# A nanobody against a helical face of an HK97 gp10 family protein

An arginine, long and positively charged, sits beside a methionine on a helical surface otherwise rich in glutamate and lysine. That surface belongs to an HK97 gp10 family phage protein from Clostridioides, the target of this nanobody. All structures and binding effects here came from computation, and none is an experimental finding.

The target, possibly one domain of the protein: MSMEWNGFSELQQKLENLEKKVSNEIVDKALDGGSEVLLNGQKETVSVLTGNLLQSLGTFDKKGSGANKKVNVGIAHNQNRAATYGYYQEYGTTKMAGTSWMRRAWNMKIGEASSKIKEVLKESLKR

The starting nanobody: EVQLVESGGGLVQAGGSLRLSCVASGILIDDRPMAWYRQPPGNERDWVATIYRDKTKYADSVKGRFTVSRDNAKNTLYLQMNSLEPEDTATYYCWDADDRIWGQGTLVTVSS

Modelled complex:
Amino acid sequence: MSMEWNGFSELQQKLENLEKKVSNEIVDKALDGGSEVLLNGQKETVSVLTGNLLQSLGTFDKKGSGANKKVNVGIAHNQNRAATYGYYQEYGTTKMAGTSWMRRAWNMKIGEASSKIKEVLKESLKR
Amino acid sequence: EVQLVESGGGLVQAGGSLRLSCVASGILIDDRPMAWYRQPPGNERDWVATIYRDKTKYADSVKGRFTVSRDNAKNTLYLQMNSLEPEDTATYYCWDADDRIWGQGTLVTVSS
């Protein structure tokens, strides 16, 4: 259970103009910085009463290149018990209201995460 | 219906201060992630600050100068802006992360 994120959608035009100068290492560093902000948001919104859910959060499945690079933020594929519990905590059940912990984390942190990507790119590229 | 109404914008000289208010109706802002964004003339909307529970975060460009806070009794979010610079000129928007609702904005103009 996770969210896939391409953190470069706002910057795609600028990155295309600079594509010959942007290395995979710079793209990875920017995406790592931004995805860490999103991950920290999930850690803040998730119920900490069960440390298993908190401990199963991470970033994974980094794929693509350049402005199309993407990463998943959430519960890894091999965490079936945490994924089931996380799903019920997100959406609720007939007996329990959902917390929207993943949606809230996204909405709360997406502005900061985008700002972090811009910061890392600016620092790394030194225009 | 959820509504956010910003106020407190205006013209201020560089080095001055303003306090923006965002009054919420239709929801209680207690324990909600709330944020301030700003849109400089002719530019994209940029994140400024977020408050969630007892935690606040700020964009690097405003850190140390701006303070976000809330008054749950008045259901109001605040942005205290000190040491204003011309680069802070923008329309400032209140954001409710849970409902994804924007206010209508309040214009801040900082003259040199």

Numbering is sequential along each chain and follows no antibody scheme. In the starting model, the binder's Pro33, Tyr52 and Asp98 gathered around the target's Arg104, while framework residues Tyr37 and Trp47 lay against the target's Gly111. Each mutant was made from, and compared with, the best design so far, called the incumbent.

## L28I/Y52P

Leu28 in CDR1 had no steady target contact. Tyr52 in CDR2 rested on the target's Thr45, Arg104 and Met108 and hydrogen-bonded to Arg104. With isoleucine and proline in their places, predicted binding was far weaker, and no reliable pose emerged. Proline removes the aromatic ring and constrains the backbone, making it the likelier culprit, though the changes were not separated.

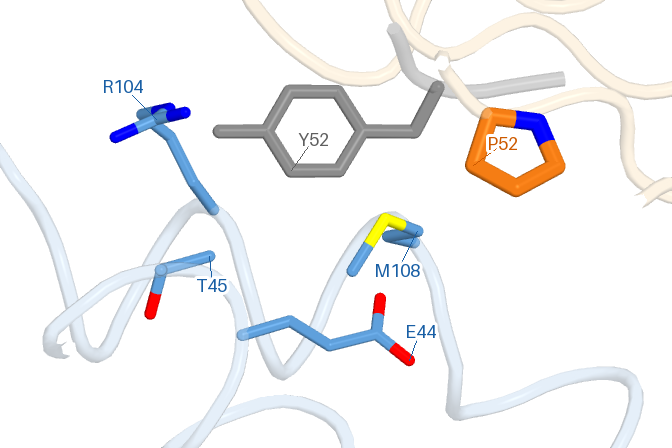
Y52P beside target Glu44, Thr45, Arg104 and Met108, with the old side chain gray, the new one orange and target residues blue. The close-ups each come from a single predicted structure, whose polar contacts are dashed; the text counts only contacts that most of the models share.

## D98Q/D99E

In CDR3, Asp98 formed a salt bridge with the target's Arg104 and a backbone hydrogen bond to its Arg103, which Asp99 only grazed. Changing them to glutamine and glutamate was expected to hurt badly. The nanobody could not be placed with confidence, perhaps because neutral glutamine cannot supply the salt bridge.

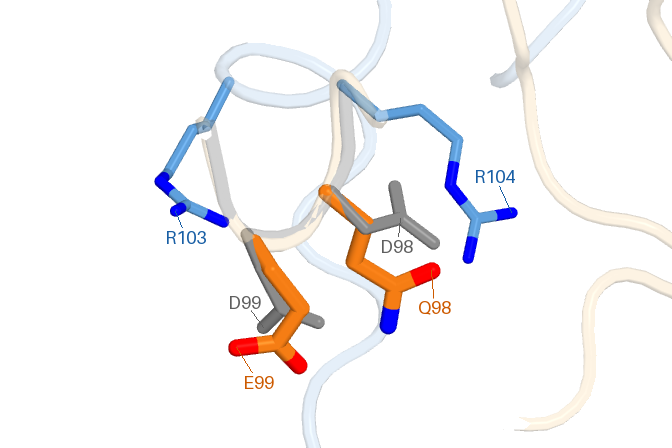
D98Q/D99E laid onto the incumbent's pose, with target Arg103 and Arg104.

## R100S

Arg100 in CDR3 leaned on the target's Asn107 but brought its positive charge near the target's Arg103. Serine here was predicted to be very harmful and left the pose uncertain. Any relief from repulsion was apparently outweighed by losing a side chain large enough to cover Asn107.

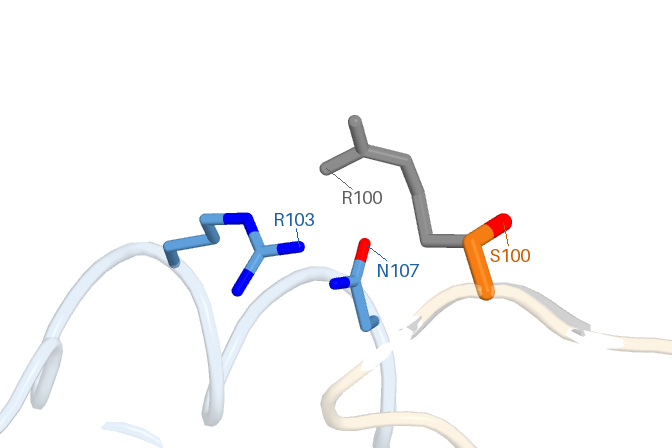
R100S superimposed on the incumbent's pose, near target Arg103 and Asn107.

## A59L

Ala59 in CDR2 made no consistent contact with the target. With leucine there, predicted binding was stronger, and this mutant became the incumbent. Leu59 just brushed the target's Ser115, while the hydrogen bond from binder Tyr52 to target Arg104 disappeared. These contacts do not explain the gain well.

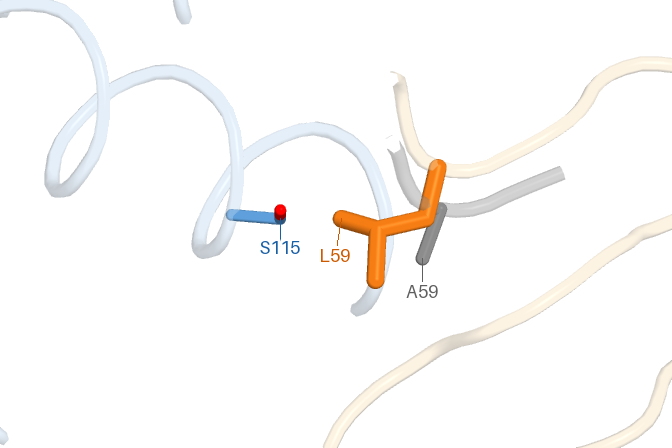
A59L next to target Ser115.

## D98H/R100Q

In the new incumbent, Asp98 still paired with the target's Arg104, and Arg100 both touched and hydrogen-bonded to its Asn107. Substituting histidine and glutamine made predicted binding much weaker. No dependable complex was found. Losing the negative charge at 98 is a plausible cause, but glutamine's share is unknown.

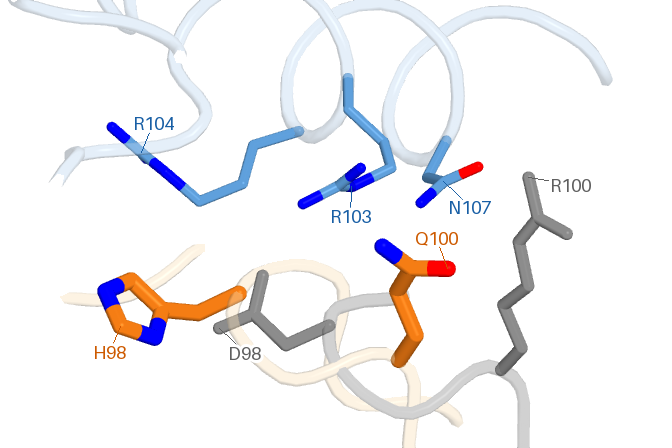
D98H/R100Q with target Arg103, Arg104 and Asn107.

## R100G

Glycine removed the whole Arg100 side chain, which had lain on the target's Asn107 and close to its Arg103. The change was expected to hurt severely, and the model settled on no clear pose. As with serine, the contact with Asn107 probably mattered more than the repulsion, and glycine may also have loosened the loop.

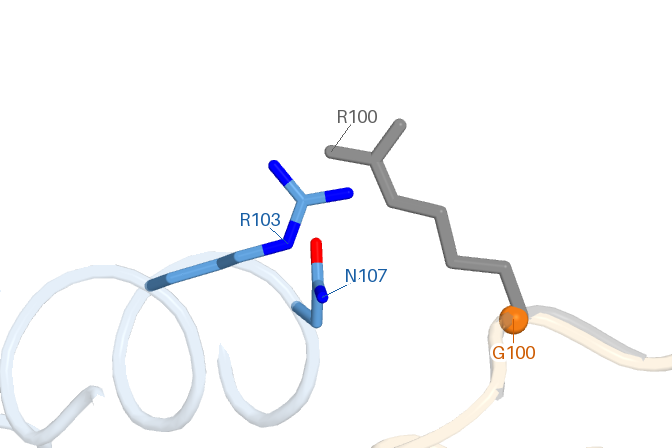
R100G placed on the incumbent's pose, beside target Arg103 and Asn107.

## K57W/R100H

Lys57 in CDR2 lay against the target's Glu112 and formed a salt bridge with it, while Arg100 held the target's Asn107. Tryptophan and histidine together were predicted to be helpful, and this mutant took over as incumbent, keeping Leu59.

Trp57 spread across the target's Glu44, Lys109 and Glu112, whose side chains offer aliphatic stems for a broad ring to rest on. His100 kept the packing and hydrogen bond with Asn107 without the like-charge approach to Arg103. Elsewhere, binder Tyr52 regained its packing and hydrogen bond with target Arg104, and binder Lys55 formed a salt bridge with target Glu44. The binder's own Glu44 also no longer sat near the target's Glu10. Wider packing and less repulsion could both have contributed, so neither change can take sole credit.

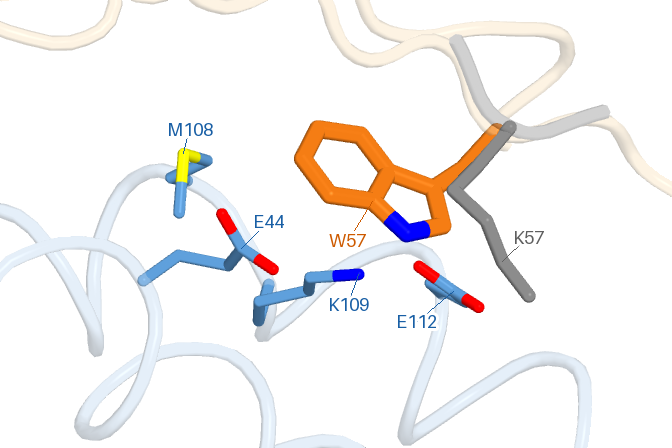
K57W among target Glu44, Met108, Lys109 and Glu112.

## T50V

Thr50 in CDR2 made only glancing contact with the target's Met108. Valine, nearly the same shape, was predicted to be very harmful and yielded no trustworthy pose. So slight a contact does not account for this; the threonine hydroxyl may support the nanobody's own structure.

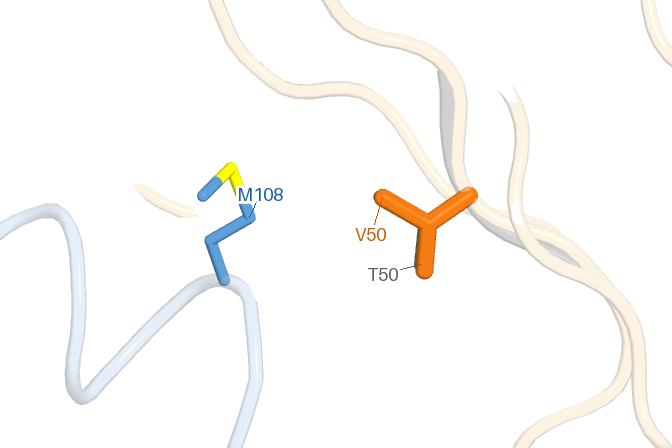
T50V laid onto the incumbent's pose, near target Met108.

## Y52E/L59V

Tyr52 now touched the target's Glu44, Thr45, Arg104 and Met108, and Leu59 skimmed its Ser115. Predicted binding was far weaker with glutamate and valine, and the docking became uncertain. Glutamate might pair with Arg104, but it would also give up the ring and put negative charge near the target's Glu44. Valine's part was not isolated.

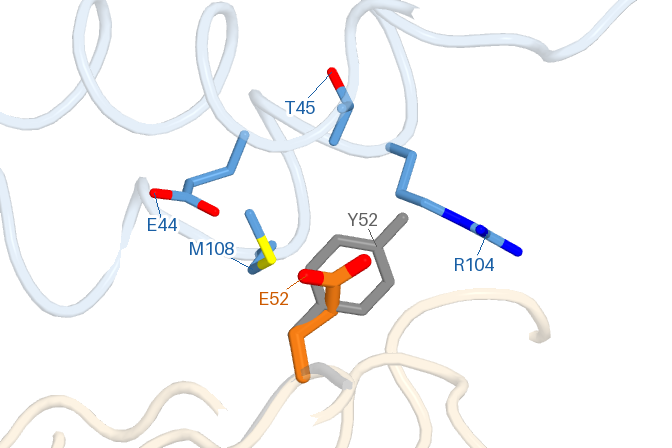
Y52E superimposed on the incumbent's pose, with target Glu44, Thr45, Arg104 and Met108.

## K55S/L59F

Lys55 in CDR2 supplied the salt bridge to the target's Glu44, and Leu59 lightly touched its Ser115. Serine and phenylalanine in these positions were expected to hurt greatly. No convincing pose remained, which could reflect the lost charge pair, an ill-fitting ring at 59, or both.

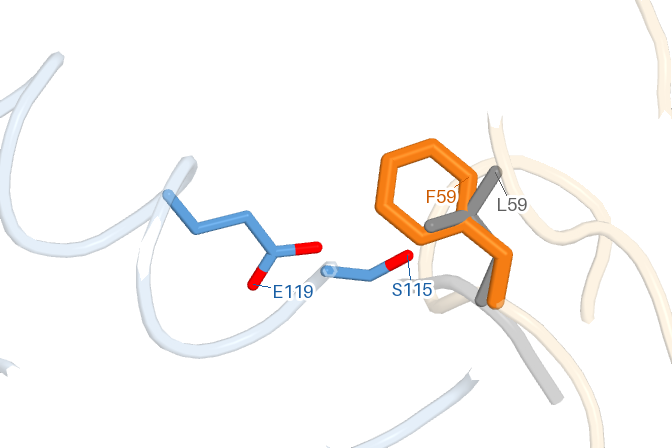
L59F near target Ser115 and Glu119.

## W57F

Trp57, which covered the target's Glu44, Lys109 and Glu112, was reduced to phenylalanine. Predicted binding was weaker. The smaller ring kept Glu44 and Lys109 but traded Glu112 for Met108. Other contacts shifted too: binder Tyr52 left target Glu44 and Thr45, and binder Trp95 moved from target Asn107 to Ile110. Tryptophan's larger surface seems to span this patch better and hold the neighboring contacts in place.

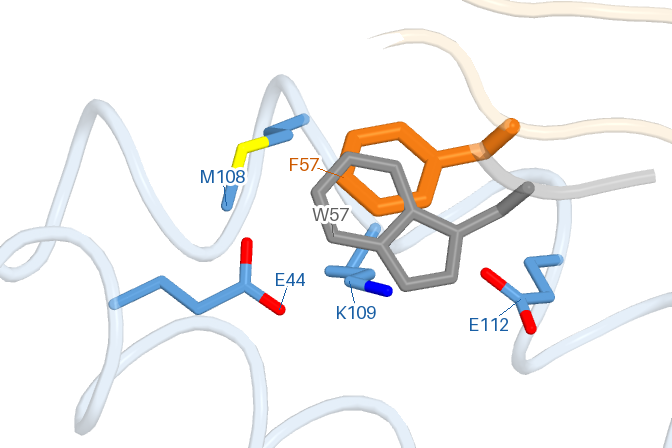
W57F with target Glu44, Met108, Lys109 and Glu112.

## W95M/D98L

At the base of CDR3, Trp95 rested on the target's Asn107, while Asp98 paired with its Arg104. Methionine and leucine were predicted to be strongly harmful, leaving no well-defined complex. Leucine offers arginine no charge partner and methionine lacks tryptophan's flat face, so either loss could have mattered.

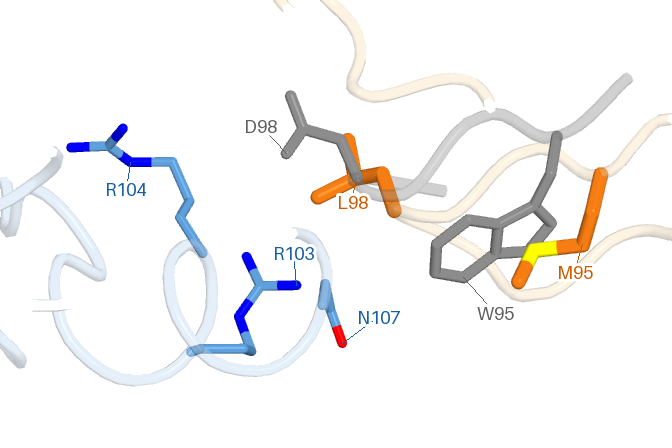
W95M/D98L beside target Arg103, Arg104 and Asn107.

## Y52W/W57Y

This mutant exchanged two CDR2 rings: Tyr52, which hydrogen-bonded to the target's Arg104, and Trp57, which spanned its Glu44, Lys109 and Glu112. The swap was expected to hurt. Trp52 kept all four of tyrosine's packing partners but lost the hydrogen bond, and Tyr57 reached only Lys109. The salt bridge from binder Lys55 to target Glu44 also went. Aromatic character alone appears insufficient at one or both positions.

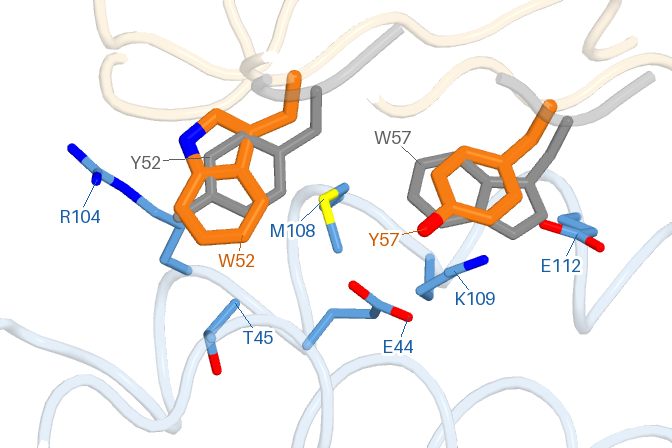
Y52W/W57Y among target Glu44, Thr45, Arg104, Met108, Lys109 and Glu112.

## K55R

Arginine replaced Lys55, the binder's salt-bridge partner for the target's Glu44. The change was predicted to be harmless, with no clear benefit, so the incumbent stayed. Arg55 kept the salt bridge and added packing against the same glutamate, although the binder's Glu44 again approached the target's Glu10. Either positive side chain seems to serve here.

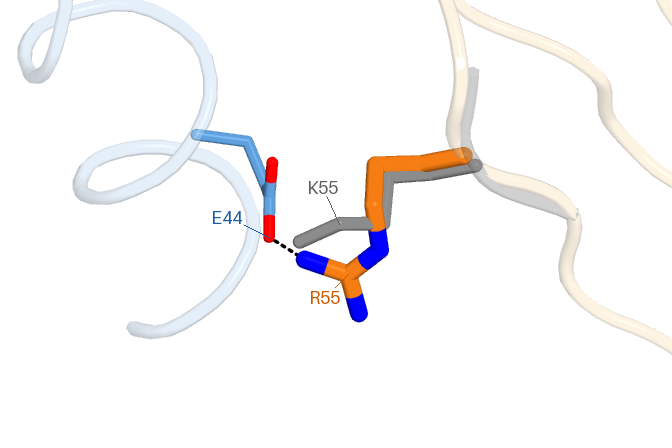
K55R next to target Glu44.

## Y52H/A97V

Tyr52 lay across the target's Glu44, Thr45, Arg104 and Met108, and Ala97 in CDR3 touched the target's Asn107 and hydrogen-bonded to it through the backbone. With histidine and valine, predicted binding was much weaker. His52 hydrogen-bonded to Glu44 and kept Met108 but lost Thr45 and Arg104. Val97 touched Asn107 and Met108 without the backbone bond. Binder Pro33 also came off Arg104, so the pair may have hurt by uncovering that arginine.

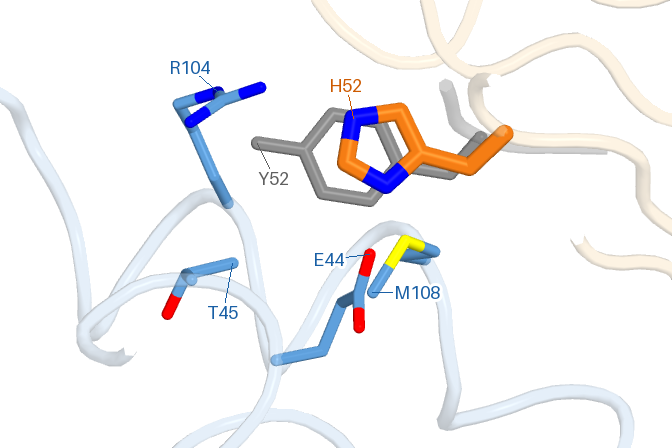
Y52H with target Glu44, Thr45, Arg104 and Met108.

## D98N

Asparagine preserved the shape of Asp98 while removing the charge that paired with the target's Arg104. This single change was predicted to be very harmful. Asn98 hydrogen-bonded to the target's Asn107 instead, while binder Pro33 lost Arg104 and binder Tyr52 lost the target's Glu44 and Thr45. This is the cleanest evidence that the salt bridge helps hold the modelled interface in register.

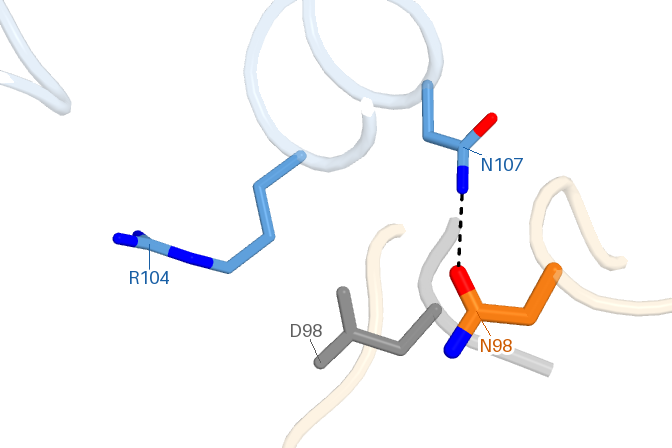
D98N near target Arg104 and Asn107.

## W57K/L59A

Trp57, lying on the target's Glu44, Lys109 and Glu112, and Leu59, at the edge of its Ser115, reverted to lysine and alanine. Predicted binding was far weaker, and no pose could be trusted. This sequence was simply the start plus R100H, so histidine alone apparently could not sustain the gains made with the two CDR2 changes.

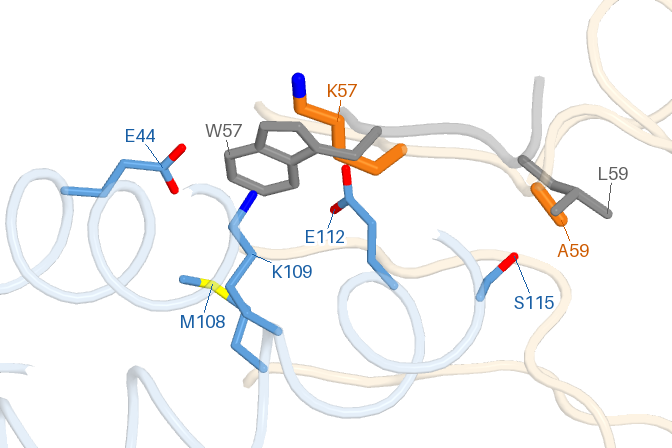
W57K/L59A with target Glu44, Met108, Lys109, Glu112 and Ser115.

## T50A/D98E

Thr50, in marginal contact with the target's Met108, became alanine, and Asp98, paired with its Arg104, became glutamate. The combination was expected to hurt badly and gave no secure placement. Glutamate keeps the charge but may be too long. However, position 50 had already proved sensitive on its own, so glutamate cannot be blamed outright.

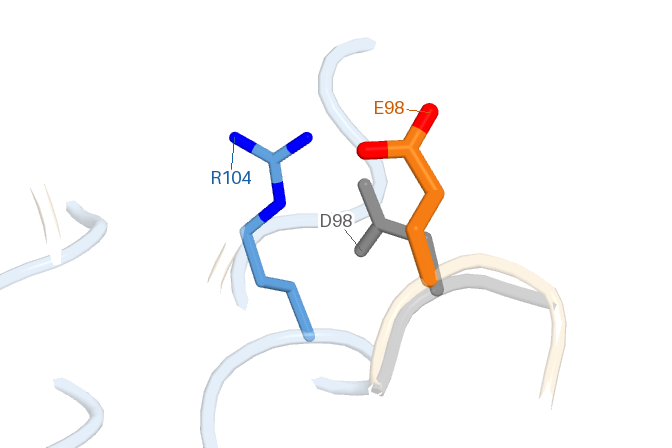
D98E placed on the incumbent's pose, beside target Arg104.

## Y52P/K55R

Proline replaced Tyr52, with its four target neighbors and hydrogen bond to Arg104, and arginine replaced Lys55 opposite the target's Glu44. Predicted binding was much weaker, with the pose unresolved. Because K55R alone had made little difference, proline was very probably responsible, through loss of the ring or distortion of CDR2.

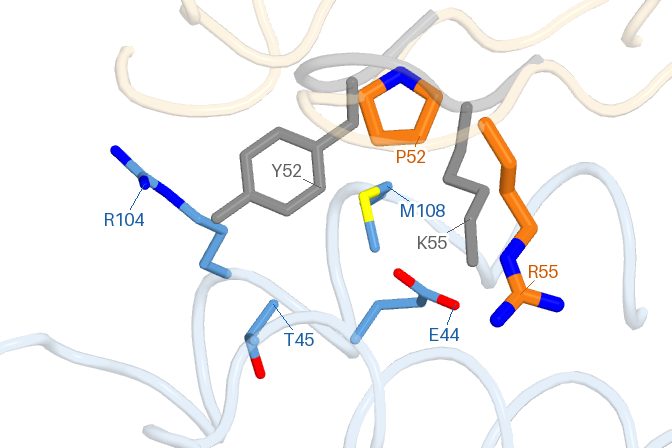
Y52P/K55R laid onto the incumbent's pose, with target Glu44, Thr45, Arg104 and Met108.

## The final design

The best design overall carried K57W/A59L/R100H. Its predicted binding was far stronger than that of the start, although the modelled interface was only moderately confident.

Its sequence: EVQLVESGGGLVQAGGSLRLSCVASGILIDDRPMAWYRQPPGNERDWVATIYRDKTWYLDSVKGRFTVSRDNAKNTLYLQMNSLEPEDTATYYCWDADDHIWGQGTLVTVSS

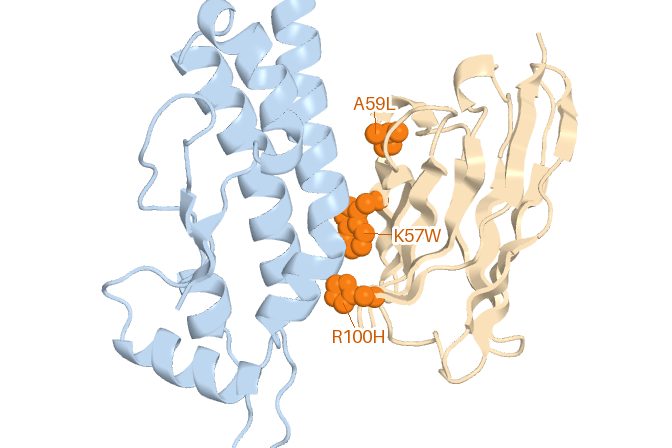
The whole final complex, with the target pale blue, the binder pale orange and the side chains that differ from the start as orange spheres.

## What this target wants

The predictions favor a binder that surrounds the target's Arg104, with aspartate at 98 for the salt bridge and tyrosine at 52 to hydrogen-bond to it while covering Thr45 and Met108. They favor tryptophan at 57 across the target's Glu44, Lys109 and Glu112, and lysine or arginine at 55 opposite that Glu44. For the target's Asn107, they favor a sizeable hydrogen-bonding side chain at 100, such as histidine, with Trp95 and Ala97 alongside, though those two were changed only in combination with others.

Threonine at 50 and leucine at 59 were also preferred, for reasons their light contacts leave unclear. Binder Pro33, Tyr37 and Trp47 added packing, and Asp46 formed a salt bridge with the target's Lys118, but none of these was varied.

The predictions argue against neutralizing position 98, putting proline or other residues in place of Tyr52, shrinking the ring at 57, or cutting position 100 down to serine or glycine. They also caution against removing a like-charge contact at the cost of the packing that the same side chain provides.